# Side-chain replacements in a minibinder against RecX

The target is the regulatory protein RecX from an unclassified Ferrovum, possibly a single domain of it: MADISLRQKAISYLSRREHSRRELFKKLSPLAVSPDEIHQLLDTLEQEGLQSDLRTAEAIVRARQGKHGALRIKQDLLMHGIPDEIIQQVLVDVKDDELSQAKAVWAKRFQSLPSNAAERAKQGRYLQNRGFSMAIIQSLLRGDD

The starting design is a 79-residue minibinder: SELEDLIELLLDMLIDEGQEEAYLFFSDIEYAYEKEGMSTEEAYAELRKALKEFREQNPEMEYNYNMKISQLDEIAAAQ

Modelled complex:
Amino acid sequence: MADISLRQKAISYLSRREHSRRELFKKLSPLAVSPDEIHQLLDTLEQEGLQSDLRTAEAIVRARQGKHGALRIKQDLLMHGIPDEIIQQVLVDVKDDELSQAKAVWAKRFQSLPSNAAERAKQGRYLQNRGFSMAIIQSLLRGDD
Amino acid sequence: SELEDLIELLLDMLIDEGQEEAYLFFSDIEYAYEKEGMSTEEAYAELRKALKEFREQNPEMEYNYNMKISQLDEIAAAQ
């Protein structure tokens, strides 16, 4: 066992914020004797409710709402190693709220809907770069409610 | 802010280049800056240090990291 036990290090990470199983595996790998040691610990932590991929995904979604659309949030979840089943589960609410979120993001940068093609392209590109779907962008820029 | 926008462009680049380890590292800095009260000055320092370290470890990404370091230095100089 290292000077600080593998379990104590994992709990230290989790006390700061939620972590996915894959994130913890990577952070613990330099400290562990073998991959099996990490897997056994992570199984125990999940069983105890200290680690949860679902709670991690929910925390990521909360941190990105008000800034990003569903396409970018999905990419963030994938990069954090969240399993696809959980990604699909948490994206349901994200997609339901996506137009409202896009309007909030739009209002922080723009004061009026576009009055010509050049302005429409500018506003559309801004929203697309923040991960909103094209259907959502088109609905917003048309003024749909 | 310009710094928040730069961090988001950096994370987008890391996603596009499949740089999972770097993405997770910079995402932790973003969390500290946005949620834990890390100052703008601390964020500049942490980002610059990390960009240089990942550049050193990843010669194939040298151009990408150099561009982000340059953009970061421009933002810091405007302060």
């Amino acid at each position: 066992m290292a000077d600080i036990s593998l379990r104590q290090k994992a709990i230290s990470y989790l006390s700061r914020r939620e972590h996915s199983r894959r994130e913890l595996f990577k952070k613990l790998s330099p400290l562990a004797v073998s991959p099996d040691e990490i897997h056994q610990l992570l199984d125990t932590l999940e069983q105890e409710g200290l680690q949860s991929d679902l709670r991690t995904a929910e925390a990521i979604v909360r941190a990105r709402q008000g800034k990003h659309g569903a396409l970018r949030i999905k990419q963030d979840l994938l990069m954090h190693g969240i399993p696809d089943e959980i990604i699909q589960q948490v994206l349901v609410d994200v997609k339901d709220d996506e137009l409202s979120q896009a309007k909030a993001v739009w209002a922080k940068r723009f004061q009026s809907l576009p009055s010509n093609a050049a302005e429409r392209a500018k506003q559309g590109r801004y929203l697309q770069n923040r991960g909103f779907s094209m259907a959502i962008i088109q609905s917003l820029l048309r003024g749909d409610d | 802010s310009e710094l928040e926008d730069l961090i988001e462009l950096l994370l987008d680049m890391l996603i596009d280049e499949g740089q999972e380890e770097a993405y997770l590292f910079f995402s932790d800095i973003e969390y500290a800056y946005e949620k834990e009260g890390m100052s703008t000055e601390e964020a500049y320092a942490e980002l610059r240090k990390a960009l240089k370290e990942f550049r050193e470890q990843n010669p194939e990404m040298e151009y990408n990291y150099n561009m982000k370091i340059s953009q970061l230095d421009e933002i810091a100089a405007a302060q």

The site is rich in positive charge. Target R16, R17, R22, K26, K27 and K67 meet acidic side chains from the binder, while a patch formed by target R72, Q75, D76, M79 and H80 receives I15 from binder helix 1 and Y23 and L24 from helix 2.

All structures and outcomes here are computed, with each effect taken from a comparison of predicted interfaces rather than from a measurement. The starting design is the first running best.

## 1. L24M

Binder L24, in helix 2, rests against target E23 and H80. L24M is predicted to leave the binder's hold on the target far looser than that of the running best. The variant cannot be placed reliably, so its contacts are unknown. Methionine is also hydrophobic, which suggests that this spot depends on leucine's compact, branched shape.

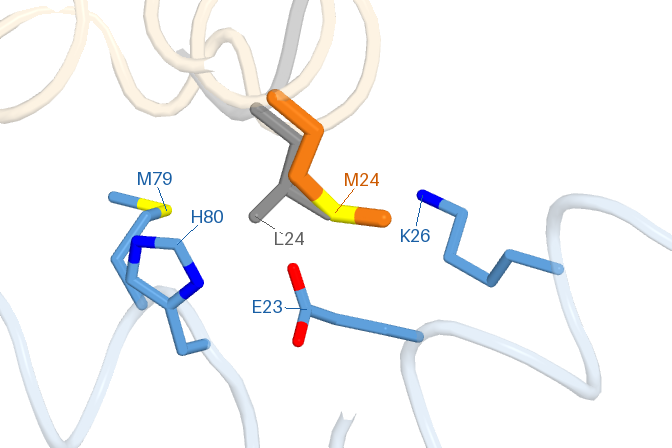
Close-up of L24M near target E23, K26, M79 and H80, with the old side chain in gray, the new one in orange and target residues in blue. In every panel, a dashed line is a polar contact in that particular model; the description keeps to bonds found in a majority of the models.

## 2. D28K

Binder D28, in helix 2, forms salt bridges with target R17 and K27. D28K leaves the predicted strength of the interaction about the same, and the running best stands. However, the binder adopts a different pose, in which K28 has no lasting partner. The tie therefore does not show that the original arrangement tolerates a positive charge here.

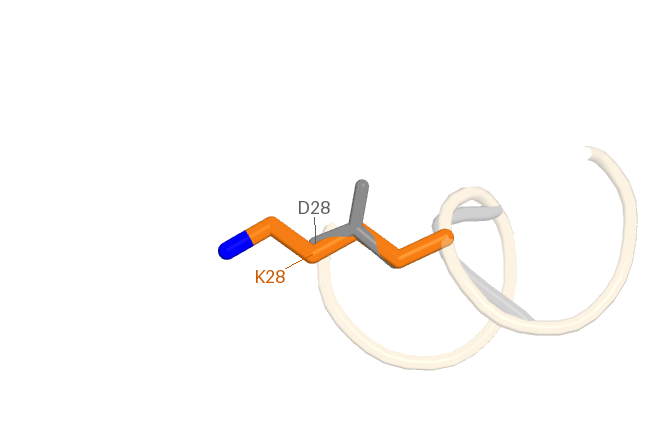
Close-up of D28K with the two binders superimposed and no target residue near enough to be drawn.

## 3. I15A/K35I

Binder I15 lies against target R72, Q75 and M79, while K35, in helix 2, has no regular contact with the target. With I15A/K35I, predicted binding goes down, and the pair is dropped. A15 reaches only Q75, and I35 touches nothing consistently. Binder Y23 and L24 pick up target Q75 and M79 respectively, but Y23 loses target H80 and binder E36 loses its salt bridge to target R16. Alanine may underfill the patch, though either replacement could be responsible.

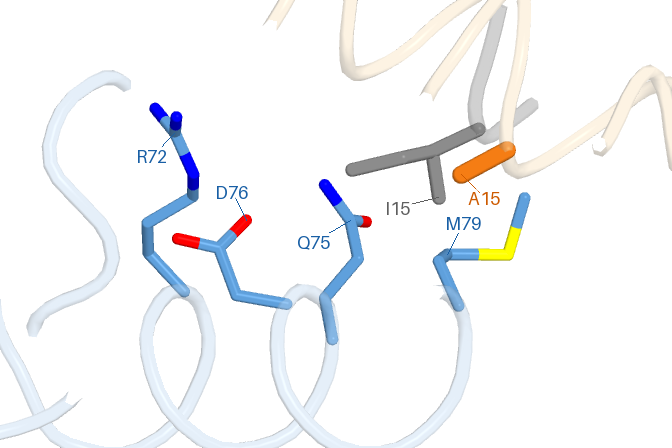
Close-up of I15A with target R72, Q75, D76 and M79.

## 4. K35M

Binder K35, which has no steady partner on the target, is now replaced alone. The computed verdict on K35M is detrimental, so lysine stays. M35 finds no partner either, yet binder I15 loses target M79 and binder Y23 loses target H80. Contacts at position 35 do not explain this. The result also cautions against blaming the previous design's loss on I15A alone.

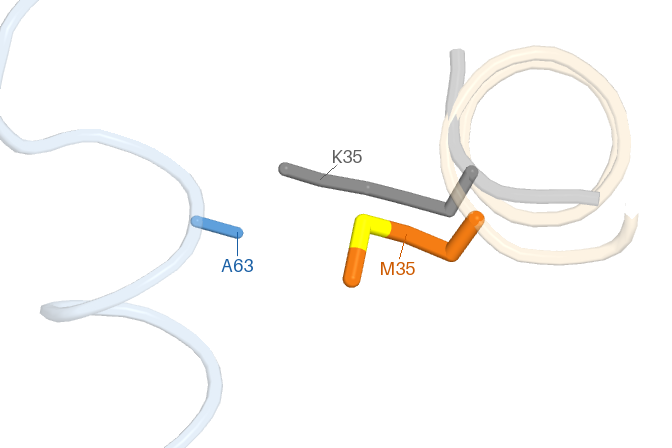
Close-up of K35M with target A63.

## 5. S27V

Binder S27, in helix 2, only grazes target R64 and H80. As far as predicted binding goes, S27V is beneficial, and it becomes the running best. V27 remains in light contact with both and also brushes target R17. Nearby, binder E30 gains a salt bridge to target R64, and binder E36 settles against target R16. The larger, nonpolar side chain may fill a small gap and seat the helix better.

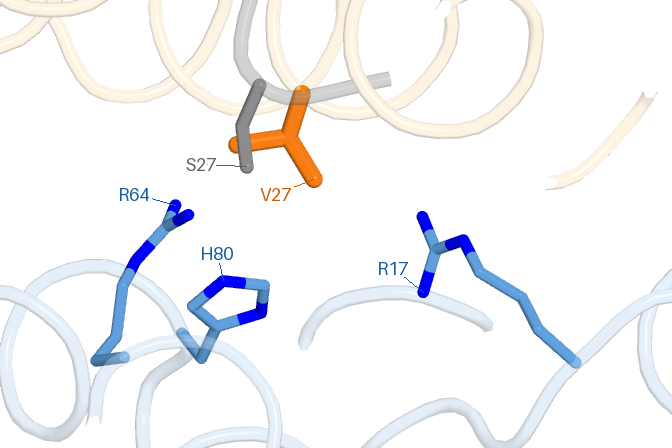
Close-up of S27V with target R17, R64 and H80.

## 6. D12H/D28Q

Binder D12, in helix 1, pairs with target R72. In the running best, D28 bridges to target R16, R17 and K27 and makes a backbone hydrogen bond with R16. D12H/D28Q leaves the modelled hold far looser and is discarded. No dependable pose emerges. Removing two negative charges that face basic residues is a plausible cause, but histidine's bulk could also matter, and the two replacements cannot be separated.

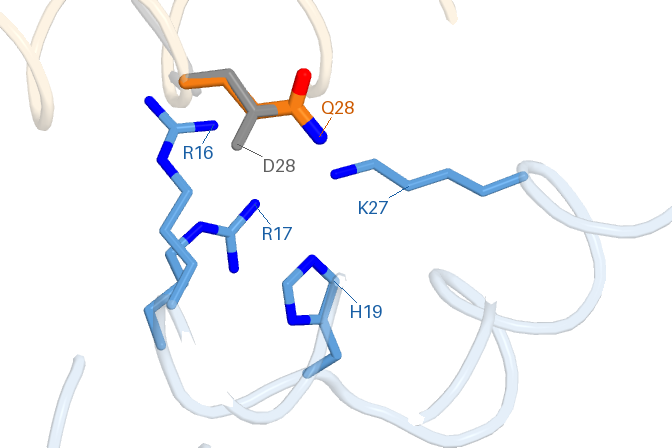
Close-up of D28Q, overlaid on the running best, with target R16, R17, H19 and K27.

## 7. L11I/E36Q

Binder L11, in helix 1, skims target R64 and R72. E36, in a binder loop, lies along target R16 and forms a salt bridge with it. L11I/E36Q greatly weakens the predicted interaction and is not kept. I11 makes the same light contacts, while Q36 manages only a hydrogen bond to the R16 backbone. Binder D28 also lets go of R16, and binder Y23 gains a hydrogen bond to target H80 but no longer sits snugly against D76. The missing charge at 36 is the more visible suspect, although L11I may contribute.

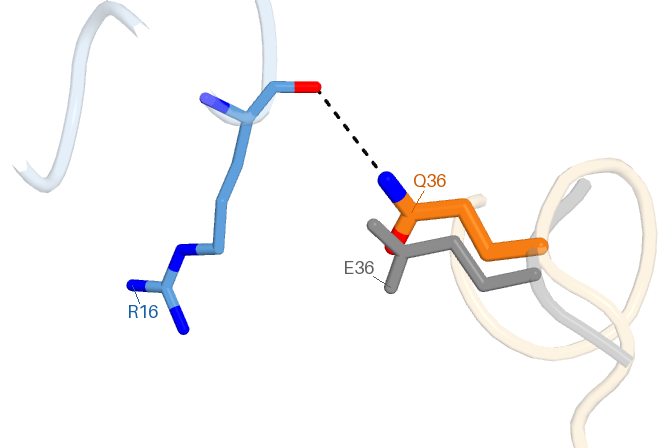
Close-up of E36Q with target R16.

## 8. Y23E/Y31W

Binder Y23 hydrogen-bonds to target D76 and nestles against D76, M79 and H80. Binder Y31, further along helix 2, leans on target R17. With Y23E/Y31W, computed binding falls sharply, and both tyrosines stay. The variant has no trustworthy placement. Glutamate would remove a ring and put a negative charge beside D76, while tryptophan might crowd R17. This design cannot distinguish those explanations.

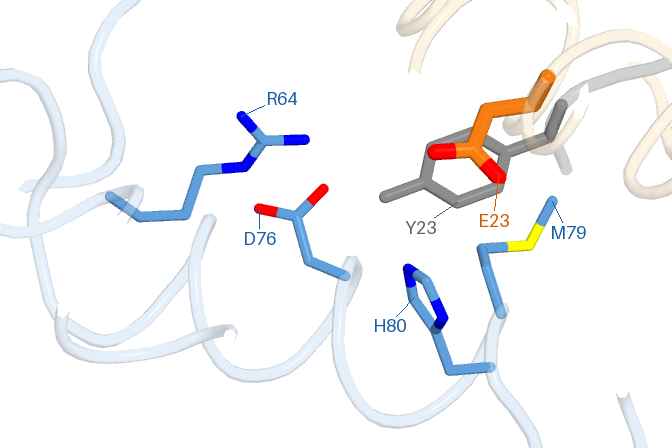
Close-up of Y23E, overlaid on the running best, with target R64, D76, M79 and H80.

## 9. I15V

Binder I15, which spans target R72, Q75 and M79, is shortened by one carbon. The prediction for I15V is detrimental, so isoleucine remains. V15 keeps Q75 and M79 but loses R72, and binder D28 loses its salt bridge to target R16. This single replacement suggests that isoleucine's full length is needed to cover the patch.

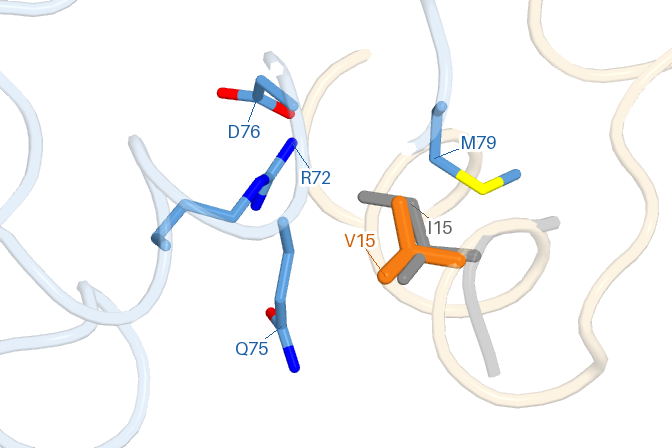
Close-up of I15V with target R72, Q75, D76 and M79.

## 10. V27A/E36D

Binder V27 lightly touches target R17, R64 and H80, and E36 pairs with target R16. For predicted binding, V27A/E36D is strongly detrimental and is set aside. A27 brushes only H80, D36 has no consistent partner, and binder D28 loses its hydrogen bond and salt bridge to R16. Aspartate preserves the charge, so lost reach at either or both positions is a likely explanation.

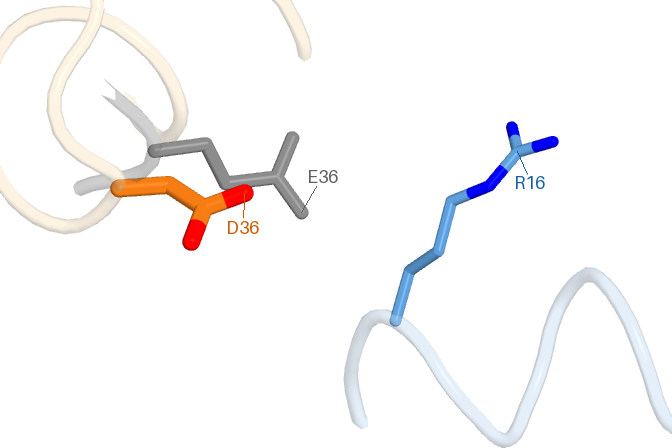
Close-up of E36D with target R16.

## 11. Q19R/Y23H

Binder Q19, in the loop after helix 1, grazes target M79, and Y23 sits against target D76, M79 and H80. Q19R/Y23H is predicted to loosen the hold greatly, leaving the running best unchanged. No pose is convincing enough to read contacts from. Histidine may be too short to stand in for tyrosine, or the added arginine may be unwelcome near so basic a surface.

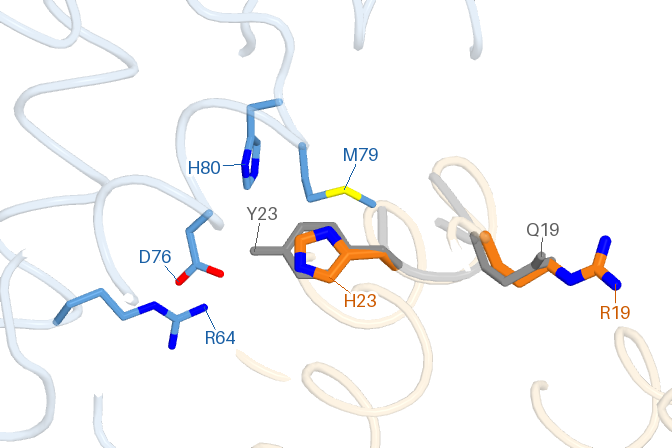
Close-up of Y23H and Q19R with target R64, D76, M79 and H80.

## 12. D12A

Binder D12 forms a salt bridge with target R72. D12A strengthens the predicted interaction and joins S27V in the running best. A12 makes only glancing contact with R72, so the contacts do not account for the gain. Alanine favors helices, and the old bridge may not have repaid the cost of stripping water from its charges. Lost charge at 12 now looks an unlikely sole cause of the D12H/D28Q result.

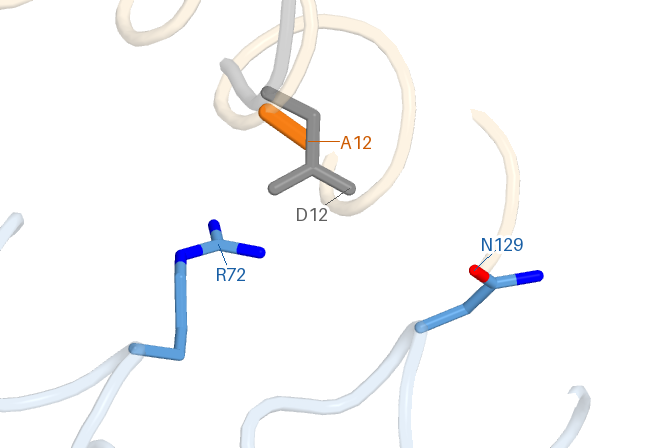
Close-up of D12A with target R72 and N129.

## 13. E30M/E36Y

Binder E30, in helix 2, bridges to target R64, and E36 to target R16. With E30M/E36Y, modelled binding goes down, so both glutamates are retained. M30 only skims R64. Y36 lies against R16 and hydrogen-bonds to its backbone, but binder D28 loses its bonds to R16 and binder Y31 loses a hydrogen bond to that backbone. The neutral side chains seem unable to make up for the lost ion pairs, though neither is tested alone.

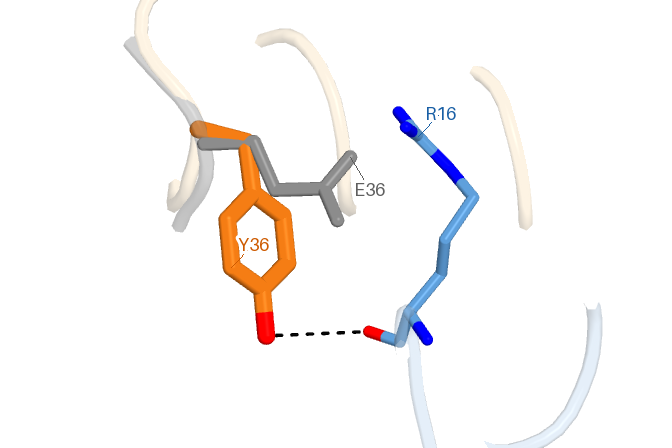
Close-up of E36Y with target R16.

## 14. E8D/E21D

Binder E8, in helix 1, bridges to target K67 and rests against H68. E21, in helix 2, has no stable contact with the target. The computed verdict on E8D/E21D is beneficial, and both are carried into the running best. D8 keeps the same partners, while D21 gains a salt bridge to target K26. Binder E20 and L24 also close against K26, and binder Y31 against target R16. The tighter cluster around K26 is a likely reason, but the credit belongs to the pair.

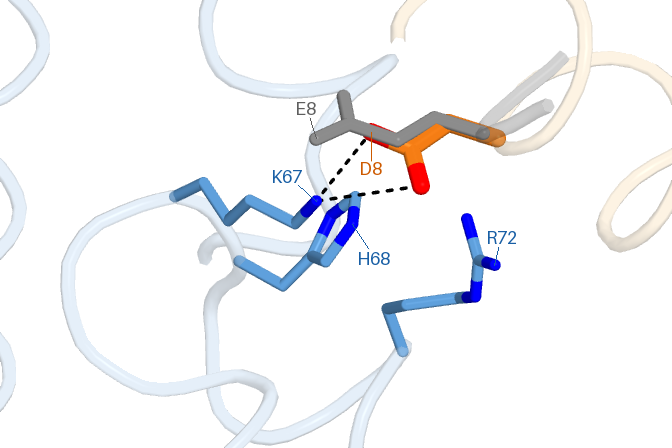
Close-up of E8D with target K67, H68 and R72.

## 15. I15K/Y31E

Binder I15 covers target R72, Q75 and M79. Y31 now lies against target R16 and R17 and hydrogen-bonds to the R16 backbone. For expected binding, I15K/Y31E is severely detrimental and is dropped. The variant's position on the target is unresolved. Lysine would bring a positive charge next to R72, and glutamate, despite complementing the arginines, lacks tyrosine's broad face. Either could be costly.

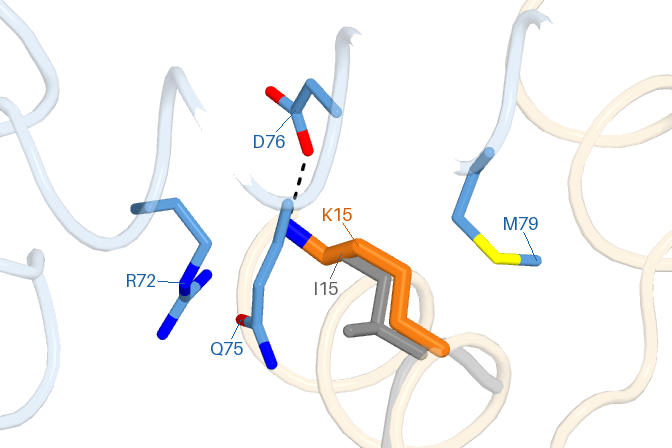
Close-up of I15K with target R72, Q75, D76 and M79.

## 16. I15V/E36D

Binder I15, against target R72, Q75 and M79, and E36, against target R16, are each shortened. I15V/E36D leaves the predicted hold looser, and the running best stands. V15 touches only Q75. D36 does bridge to R16 this time, but no longer lies along it. Binder D28 loses its bonds to R16, and binder L24 loses target K26. Since I15V was unfavorable alone, the loss need not come from E36D.

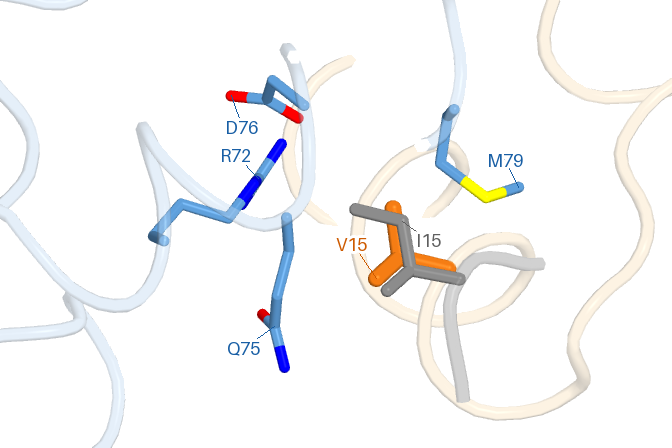
Close-up of I15V with target R72, Q75, D76 and M79.

## 17. Y23E

Binder Y23, hydrogen-bonded to target D76 and seated against M79 and H80, is replaced on its own. Y23E greatly weakens the predicted interaction and is not kept. The binder takes a different pose, with its new glutamate touching target Y126, hydrogen-bonding to N129 and bridging to R130. Losing the ring and facing D76 with a like charge probably disfavors the original pose. This replacement may also have been enough to explain the Y23E/Y31W result.

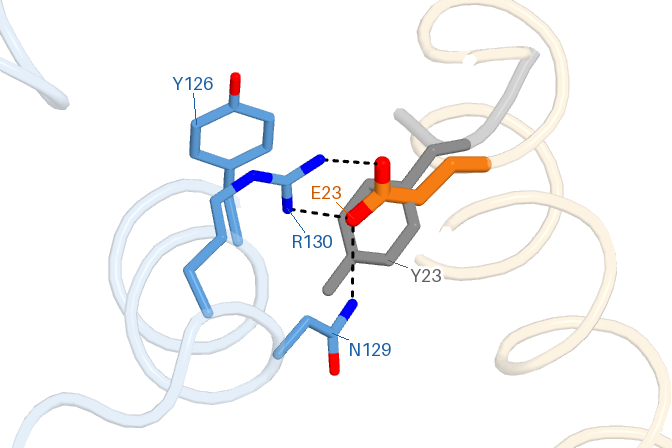
Close-up of Y23E, with the two binders superimposed, near target Y126, N129 and R130.

## The final design

The best design overall carries E8D/D12A/E21D/S27V: SELEDLIDLLLAMLIDEGQEDAYLFFVDIEYAYEKEGMSTEEAYAELRKALKEFREQNPEMEYNYNMKISQLDEIAAAQ

It is predicted to bind far better than the starting design, and its interface is modelled with confidence.

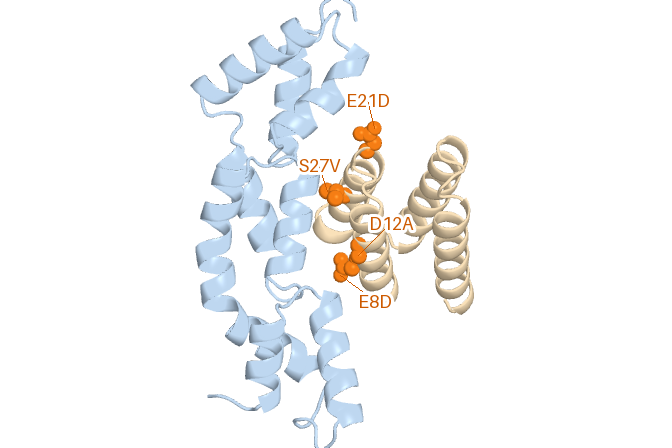
The whole final complex, with the target in pale blue, the binder in pale orange and side chains that differ from the start as orange spheres.

## What this target wants from a binder

The predictions favor a closely fitted core of binder I15, Y23 and L24. Position 15 does best with isoleucine spanning target R72, Q75 and M79. Position 23 suits a ring that covers target M79 and H80 and can hydrogen-bond to D76. Position 24 prefers leucine to methionine against target E23 and H80. At the margins, valine is favored over serine at 27, and alanine over aspartate at 12.

Around that core, the favored design matches basic residues with acids: binder D8 with target K67, E20 with R22 and K26, D21 with K26, and E30 with R64. Binder D28 and E36 converge on target R16, with D28 also reaching R17 and K27, and binder Y31 lying against R16 and R17. Support for these positions comes mostly from contacts and paired replacements, so their individual shares are less certain.

The predictions argue against shortening 15, placing an acid at 23, or swapping L24 or K35 for methionine, even though K35 has no steady target contact. Every design that alters E36 also fares worse, though always alongside another replacement. Salt bridges need judging one at a time, since giving up the one between binder D12 and target R72 improves predicted binding.